# Side-chain substitutions in a minibinder against a hemerythrin-like protein

The target was a hemerythrin-like domain-containing protein from Sulfuricellaceae, possibly a single domain of the full protein.

Target sequence: MDRTMKIEFAWKDETHLLHLPEMDATHREFVDLLLRAQRAPDGELAQCLDSLLDHTRAHFKHESGMMSACGLSSRAEHEAEHQRILGELGRMRARAEGSRTAFVRAYLVEAVPDWFRTHLATMDSDLAAKYRQAFP

Starting 77-residue binder: SLPALRAEAREIVASMRDARQIFEDDVAEVLNAPGNGGDGQREKARQIAHNRRISTVAMRYLTSNLEEVLREIRAAQ

Folding the sequences together gives this model.
């Protein structure tokens, strides 16, 4: 694409690893799907968002099980953020059917990397710490 | 071609209007949602700020693209 946004996001161990293998693996897969969506031509964007959305639903379902298993006190806040993210991804998926994709691309290139990093550094980090404590 | 570049510039301007409309619709949806207690109001403010950031990024991208197309139009004249 001659006028695409620059894509500078990448997986970084020092930023994204939580040192729980199942979470780390699933988070790496999310980044791979995100990068694919960021680079997709307009005709493939909706399909890439379907893949990202399906992956995210499965990942959040797994985290819900982890939160229940370790009795995470912030579970309600964490689950609420999961629902907000899924709703947002769903709206962007619907918008990807349109002919003007700039808002969706801005979301994928700038907003998703930012909330992904923040979510990992705060809520997922808290979950990982509590889970390790409960299951040493 | 010059006609193609001009059509591209018009489409970018249309995309700017569309992106602004998306933001305005999203703000209206947030304000109409239930949850008017203190926690609900803080969550609405966070959501509006988040949506504003997305719109700002889209506008920056579209503005940069428009400037590039306008430079190409000037060069082709």
């Amino acid at each position: 694409m001659d006028r695409t946004m620059k894509i500078e996001f990448a997986w970084k161990d020092e930023t994204h690893l939580l040192h729980l293998p199942e979470m780390d693996a699933t988070h790496r897969e999310f980044v791979d799907l995100l990068l694919r969506a960021q680079r997709a031509p307009d005709g493939e964007l909706a399909q890439c968002l379907d893949s990202l959305l399906d992956h995210t639903r499965a990942h959040f379902k797994h985290e819900s099980g982890m939160m229940s298993a370790c009795g995470l006190s912030s579970r309600a806040e964490h689950e609420a953020e999961h629902q907000r993210i899924l709703g947002e991804l769903g709206r962007m998926r619907a918008r990807a059917e349109g002919s003007r994709t700039a808002f969706v691309r801005a979301y994928l290139v700038e907003a998703v990397p930012d909330w992904f990093r923040t979510h990992l550094a705060t809520m997922d980090s808290d979950l990982a710490a509590k889970y390790r404590q409960a299951f040493p | 071609s010059l006609p193609a570049l001009r059509a591209e510039a018009r489409e970018i301007v249309a995309s700017m209007r569309d992106a602004r409309q998306i933001f305005e619709d999203d703000v209206a949806e947030v304000l109409n949602a239930p949850g008017n207690g203190g926690d609900g109001q803080r969550e609405k403010a966070r959501q509006i700020a988040h949506n504003r950031r997305i719109s700002t990024v889209a506008m920056r991208y579209l503005t940069s693209n428009l400037e590039e197309v306008l430079r190409e139009i000037r060069a082709a004249q």

The site combined the target's N-terminal loop (Met1 to Met5), a helical surface running from Arg84 to Ala111, and an intervening loop carrying Ser99 and Arg100. Binder helix 1 faced target Arg3, Arg95, Arg100 and Phe103, while helix 2 stretched from Arg84 across Phe103 and Tyr107 to the N-terminal loop.

Every structure here, and every gain, loss or tie, was computed rather than measured.

## Ser15 to Asn and Ile54 to Arg

This variant ranked far lower than the starting design and could not be placed reliably on the target. Binder Ser15 had rested against target Arg100, and Ile54 against Phe103, Tyr107 and Ala111. Putting a long, charged side chain on that hydrophobic patch was the likelier problem, though neither substitution was tested alone.

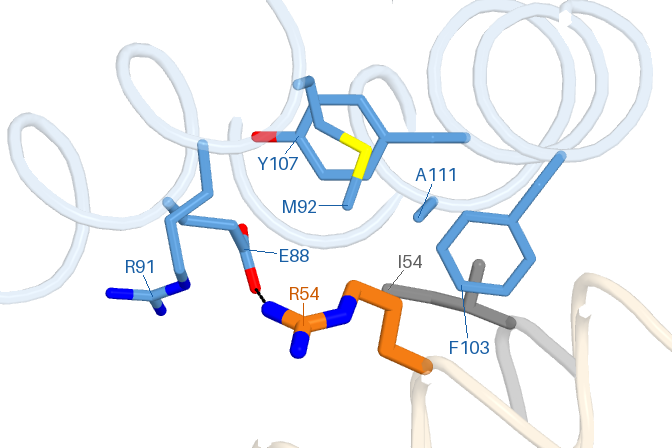
Ile54 to Arg near target Phe103, Tyr107 and Ala111, with the old side chain gray, the new one orange and target residues blue. Dashes in these pictures mark polar contacts in a single prediction; some don't hold up in repeat predictions, and the text doesn't count them.

## Glu8 to Leu and Glu11 to Arg

The pair came out far behind in the prediction, with no dependable binding mode. Binder Glu8 and Glu11 had formed salt bridges with target Arg3 and Arg100, respectively. Removing both acids and placing a positive charge near Arg100 probably spoiled the electrostatic match.

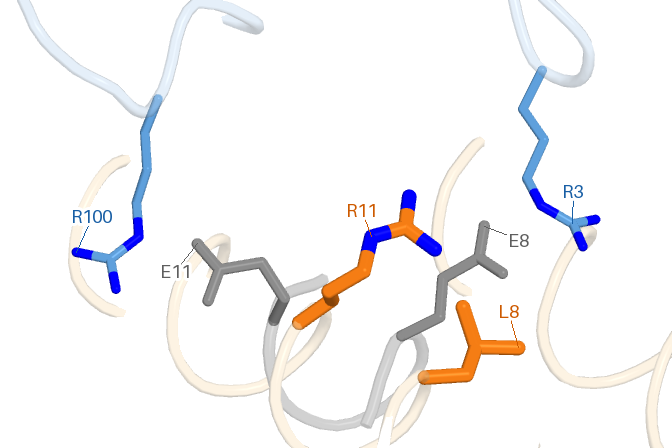
Glu8 to Leu and Glu11 to Arg, laid onto the earlier design's pose beside target Arg3 and Arg100.

## Asn51 to Leu and Tyr61 to His

These substitutions were computed to be strongly favorable, and the variant became the running best. Binder His61 kept the tyrosine's hydrogen bond to the backbone of target Arg3 and its contacts with Thr4 and Met5, but no longer leaned on Arg3 or Ala102. Binder Ala58 now reached target Ala102, and Glu72 reached Met1, so the smaller ring may have let helix 2 settle better. Leu51, like the asparagine, only grazed target Phe103, but its contribution could not be separated out.

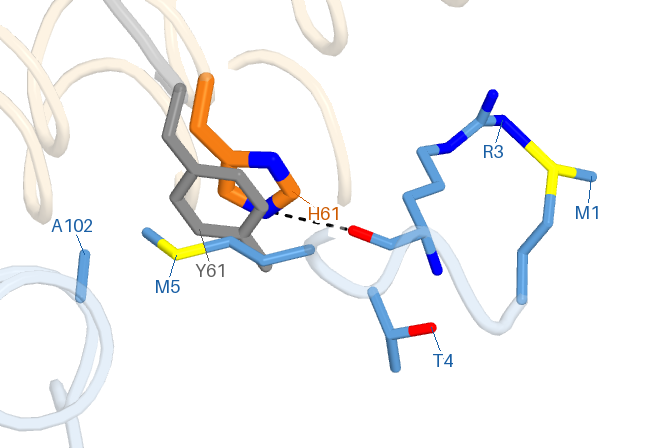
Tyr61 to His among target Met1, Arg3, Thr4, Met5 and Ala102.

## Ser15 to Asn and His61 to Tyr

The variant scored below the running best. Binder Asn15 made fuller contact with target Arg100, but the restored Tyr61 held only Met5, losing Thr4 and the Arg3 backbone hydrogen bond. Binder Glu72 also left target Met1. This suggested that histidine suited the loop better here, although Asn15 complicated the comparison.

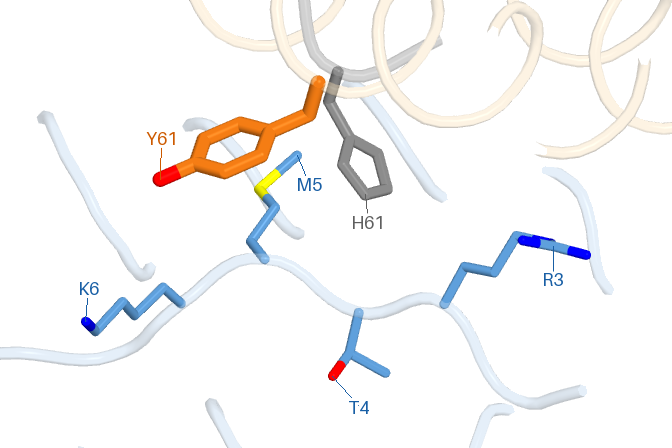
His61 to Tyr beside target Arg3, Thr4 and Met5.

## Ile54 to Leu and Val57 to Asn

This combination was predicted to be severely damaging. Binder Ile54 had spanned target Phe103, Ala106, Tyr107 and Ala111, whereas leucine retained only Tyr107. Asn57 gave up valine's contact with target Ala106 and hardly reached Glu110. A new salt bridge from binder Arg60 to Glu110 appeared, but His61 lost its backbone hydrogen bond. Side-chain shape, as well as hydrophobicity, seemed to matter on this patch.

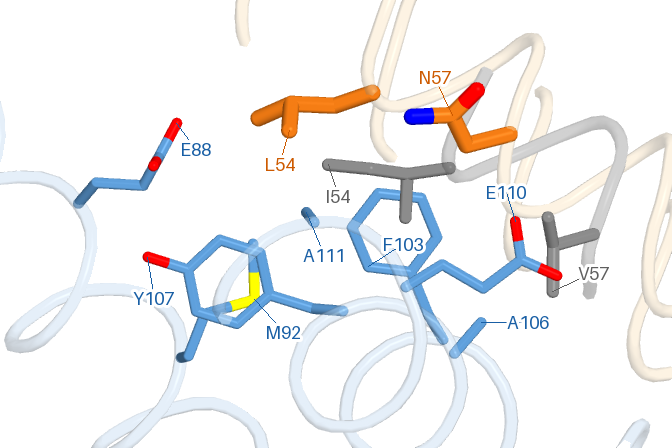
Ile54 to Leu and Val57 to Asn facing target Phe103, Ala106, Tyr107, Glu110 and Ala111.

## Asp26 to Leu and Ser55 to Tyr

The variant came out ahead in the prediction, and both substitutions were carried forward. Binder Asp26 had formed a salt bridge with target Arg95, while leucine lay against Arg91, Arg95 and Phe103. Arginine's hydrocarbon stem can support such nonpolar packing. Binder Glu29 took over the salt bridge, so the design plausibly gained packing while preserving the charge pairing. Tyr55, like the serine, only brushed target Phe103.

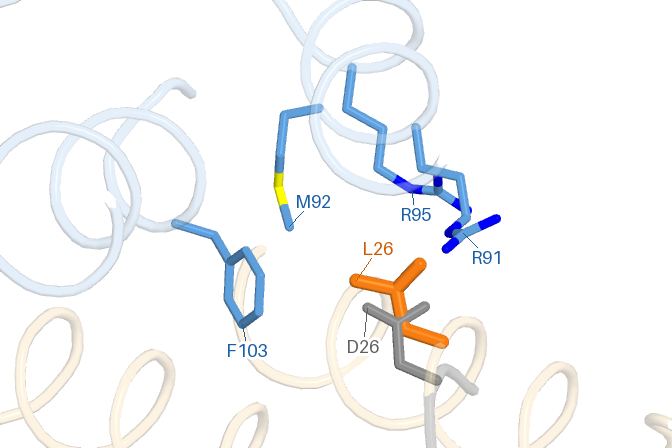
Asp26 to Leu near target Arg91, Met92, Arg95 and Phe103.

## Asp18 to Thr and His50 to Asn

These changes were predicted to be tolerated, with no clear gain, and were not kept. Binder Thr18 touched target Arg100 as the aspartate had. Asn50 lost histidine's hydrogen bond to target Glu88, while binder Phe23 gained contact with Phe103. The loss and gain may have offset each other.

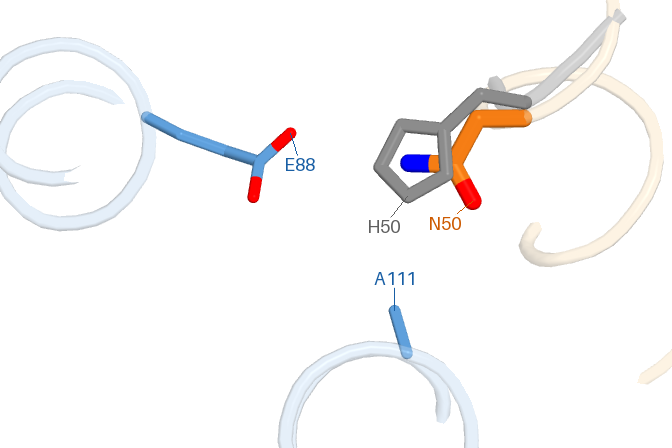
His50 to Asn beside target Glu88 and Ala111.

## Leu5 to Met and Glu11 to Val

The pair ranked lower than the running best. Neither new binder residue kept a steady contact with the target. Leu5 had only skimmed target Arg3, so the more likely cost was trading Glu11's salt bridge with Arg100 for no interaction at all. Binder Ala58 also lost target Ala102.

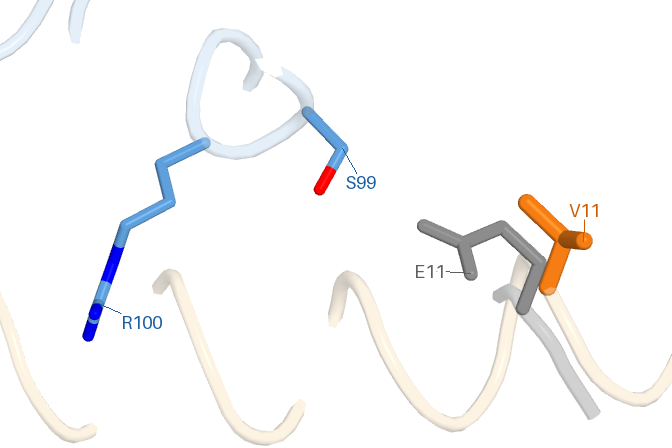
Glu11 to Val near target Ser99 and Arg100.

## Phe23 to Arg and Ile54 to Phe

The variant scored far below the running best, and its position on the target was uncertain. Both binder positions had faced target Phe103, Phe23 only marginally. A bulky ring may not have fitted Ile54's space, and arginine brought charge toward the same nonpolar surface. Either could have been responsible.

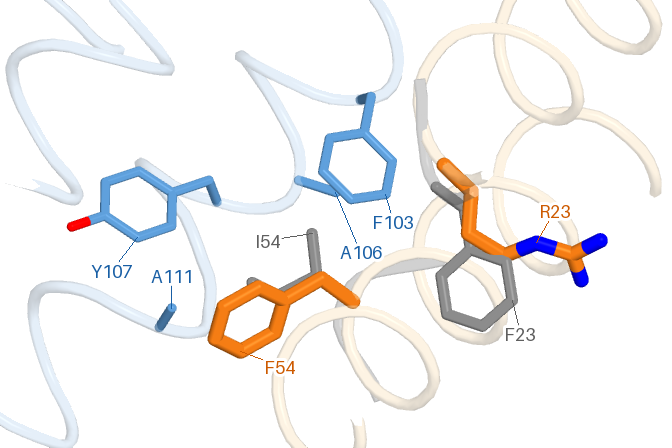
Ile54 to Phe and Phe23 to Arg around target Phe103, Ala106, Tyr107 and Ala111.

## Asp25 to Ile and Leu26 to Val

This pair was computed to be highly unfavorable. The contacts did not explain why: binder Val26 retained target Arg91, Arg95 and Phe103, and Ile25 stayed as marginal to Arg95 as the aspartate. One possibility was that adjacent beta-branched residues destabilized helix 1.

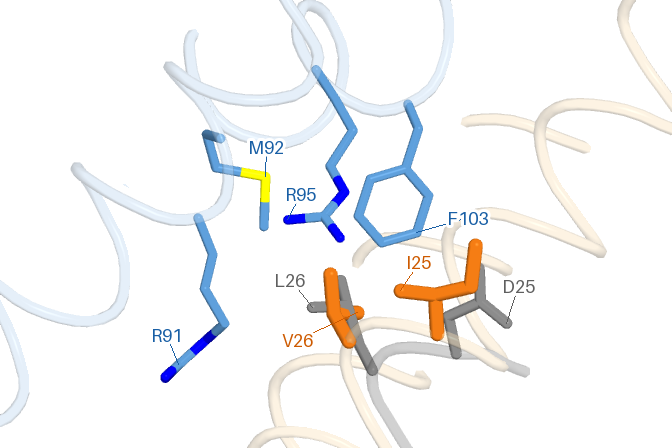
Leu26 to Val and Asp25 to Ile beside target Arg91, Arg95 and Phe103.

## Leu51 to Gly and Glu68 to Trp

The variant came out behind in the prediction. Binder Trp68 lay against target Arg3, but lost glutamate's salt bridge to it and the contact with Met1. Gly51 remained peripheral to target Phe103, though glycine tends to loosen helices. Binder Leu26 and Glu29 both lost target Arg95, suggesting a disturbance beyond the substituted sites.

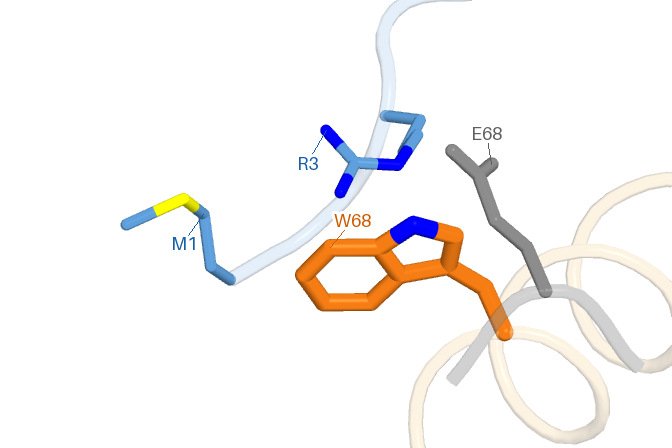
Glu68 to Trp near target Met1 and Arg3.

## Arg17 to Glu and Asp18 to Thr

These substitutions were predicted to be advantageous, giving a new running best. Binder position 17 had no steady target contact before or after, and Thr18 preserved the contact with target Arg100. Elsewhere, binder Phe23 engaged target Phe103 and His50 settled against Glu88. Glu17 may have improved the overall charge match with this arginine-rich site, but local contacts did not establish a cause.

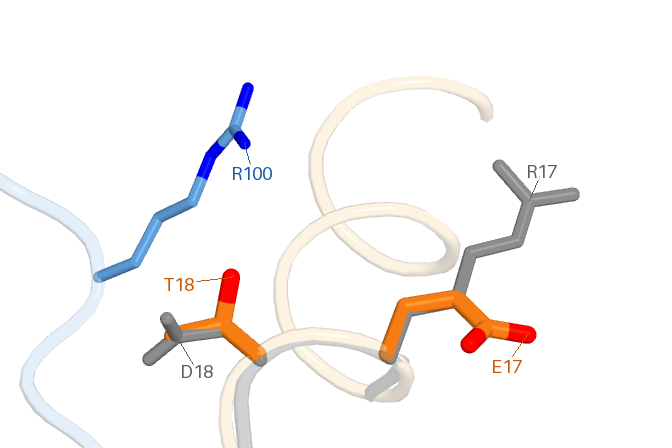
Asp18 to Thr and Arg17 to Glu, shown with target Arg100.

## Glu11 to Asp and Val57 to Ala

The variant ranked level with the running best and was not adopted. Binder Asp11 maintained the salt bridge to target Arg100 despite its shorter reach. Ala57 kept target Glu110 but lost Ala106, which suggested that valine's full bulk was dispensable.

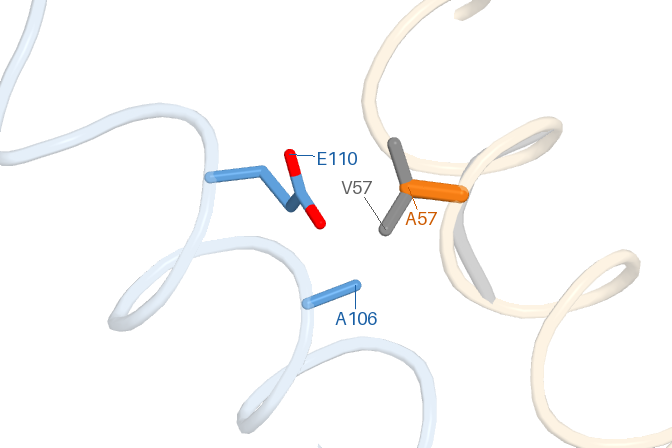
Val57 to Ala facing target Ala106 and Glu110.

## Ala14 to Asp and Ile54 to Glu

The combination came out far behind in the prediction, without a trustworthy docked arrangement. Binder Ala14 had been just within reach of target Arg100, where an acid would seem chemically reasonable. Suspicion therefore fell mainly on Glu54, which replaced isoleucine with a carboxylate on the hydrophobic patch.

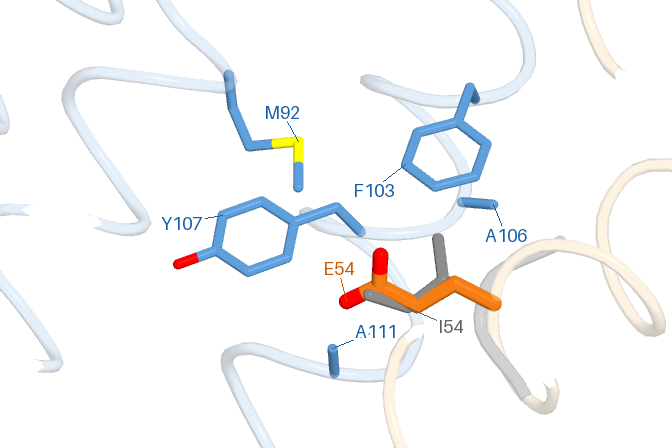
Ile54 to Glu, laid onto the earlier design's pose near target Phe103, Ala106, Tyr107 and Ala111.

## Glu11 to Tyr and Glu68 to Met

The pair was computed to be roughly neutral, so the running best stood. Both binder residues lost their salt bridges, and Met68 scarcely reached target Arg3. Tyr11, however, lay against target Ser99 and Arg100 and hydrogen-bonded to the Arg100 backbone. Unlike valine earlier, tyrosine apparently supplied a useful replacement for the charge pair.

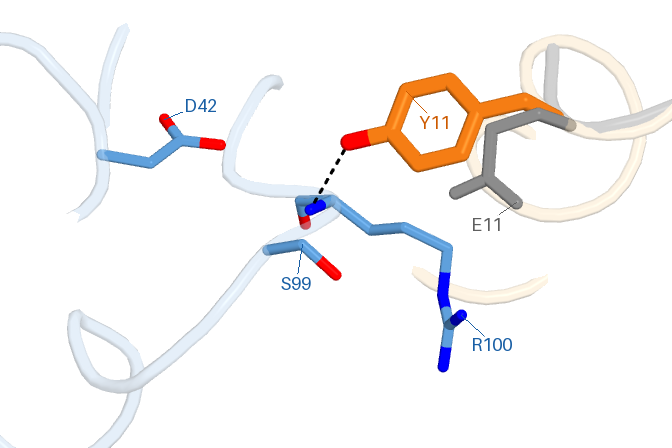
Glu11 to Tyr beside target Ser99 and Arg100.

## Asp25 to Glu and Ala58 to Val

This variant ranked much lower than the running best. Binder Glu25 gained a salt bridge to target Arg95, and Val58 added Phe103 to alanine's contact with Ala102, but Val57 lost Ala106. The extra bulk at 58 may have wedged helix 2 away. Because the other variant replacing Asp25 also fared badly, that position could not be cleared.

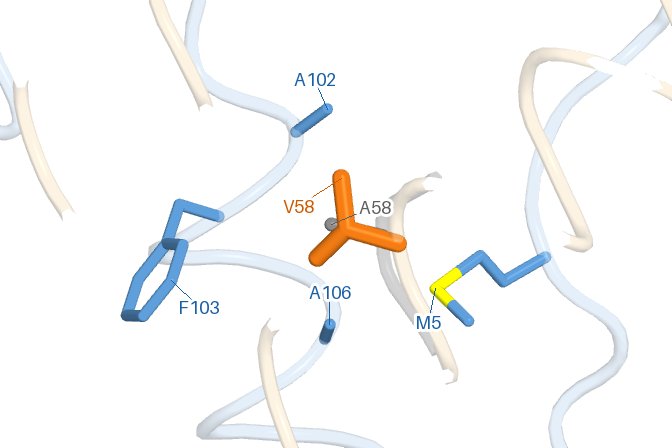
Ala58 to Val among target Met5, Ala102, Phe103 and Ala106.

## Ala14 to Leu and Leu26 to Phe

The variant scored about even with the running best and was set aside. Binder Leu14 made fuller contact with target Arg100, Phe26 added Met92 to leucine's partners, and Asp25 formed a salt bridge with Arg95. There seemed to be room for larger side chains, but no predicted reward for them.

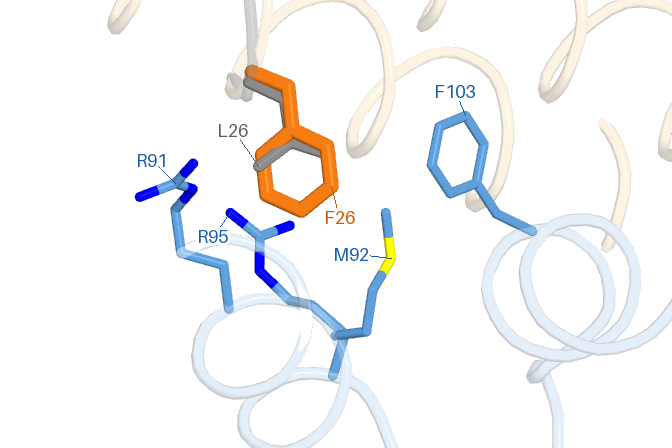
Leu26 to Phe near target Arg91, Met92, Arg95 and Phe103.

## Val57 to Phe and His61 to Asn

These changes were predicted to be tolerated, leaving the running best in place. Binder Phe57 kept target Ala106 and Glu110 while extending to Met5 and Val109. Asn61 retained only Met5, losing Thr4 and the Arg3 backbone hydrogen bond. Broader packing at 57 may have compensated for the reduced hold on the loop.

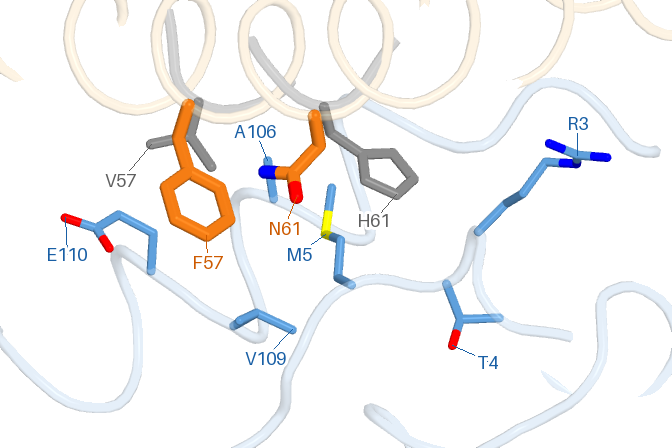
Val57 to Phe and His61 to Asn near target Arg3, Thr4, Met5, Ala106, Val109 and Glu110.

## Glu11 to Lys and Ala14 to Arg

The pair was computed to be unfavorable. Binder Lys11 lost the salt bridge and all steady target contact, while Arg14 pressed a positive charge close to target Arg100. A new hydrogen bond from binder Thr18 to Arg100 apparently could not make up for this.

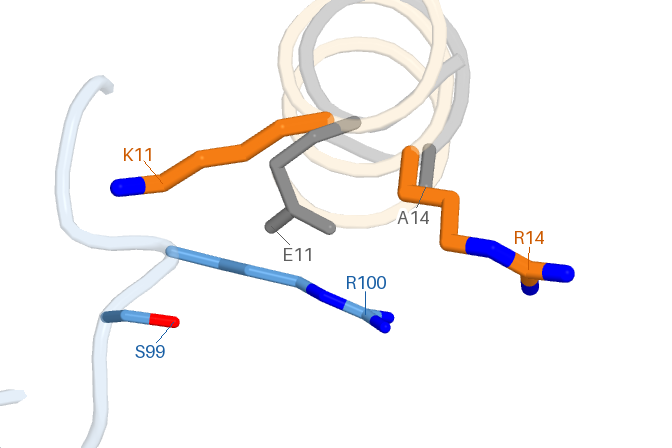
Ala14 to Arg and Glu11 to Lys beside target Ser99 and Arg100.

## The overall best design

The best design came from the Arg17 to Glu and Asp18 to Thr variant, which also carried Asp26 to Leu, Asn51 to Leu, Ser55 to Tyr and Tyr61 to His. It ranked far higher than the start, with a confidently predicted interface.

Final sequence: SLPALRAEAREIVASMETARQIFEDLVAEVLNAPGNGGDGQREKARQIAHLRRIYTVAMRHLTSNLEEVLREIRAAQ

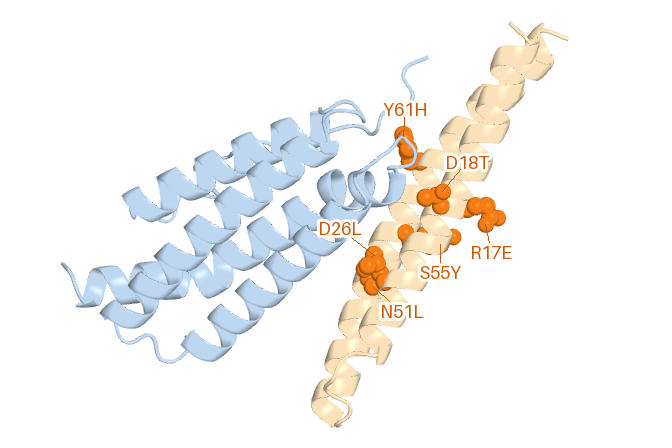
The final complex, with the target pale blue, the binder pale orange and side chains that differ from the start as orange spheres.

## What this target wants from a binder

The predictions favored a closely fitted nonpolar center. Binder Ile54 covered target Phe103, Ala106, Tyr107 and Ala111, and every variant replacing it fell far behind, though always with a second substitution. Ile22, Phe23, Leu26 and Tyr55 surrounded target Phe103, with a small Ala58 against Ala102. Position 26 accepted leucine or phenylalanine, and position 57 accepted alanine, valine or phenylalanine.

Around that center, they favored acids facing the target's arginines: binder Glu8, Glu68 and Glu72 for Arg3, Glu29 for Arg95, and Glu11 for Arg100, where aspartate or tyrosine also served. His61 and Asn65 held the target's Arg3 backbone, and His50 hydrogen-bonded to Glu88.

The changes to avoid, judging from these paired predictions, were replacing Ile54, adding positive charge near target Arg100, and removing salt bridges without a compensating interaction. Extra bulk at binder position 58 and beta-branched residues at 25 and 26 were also suspect.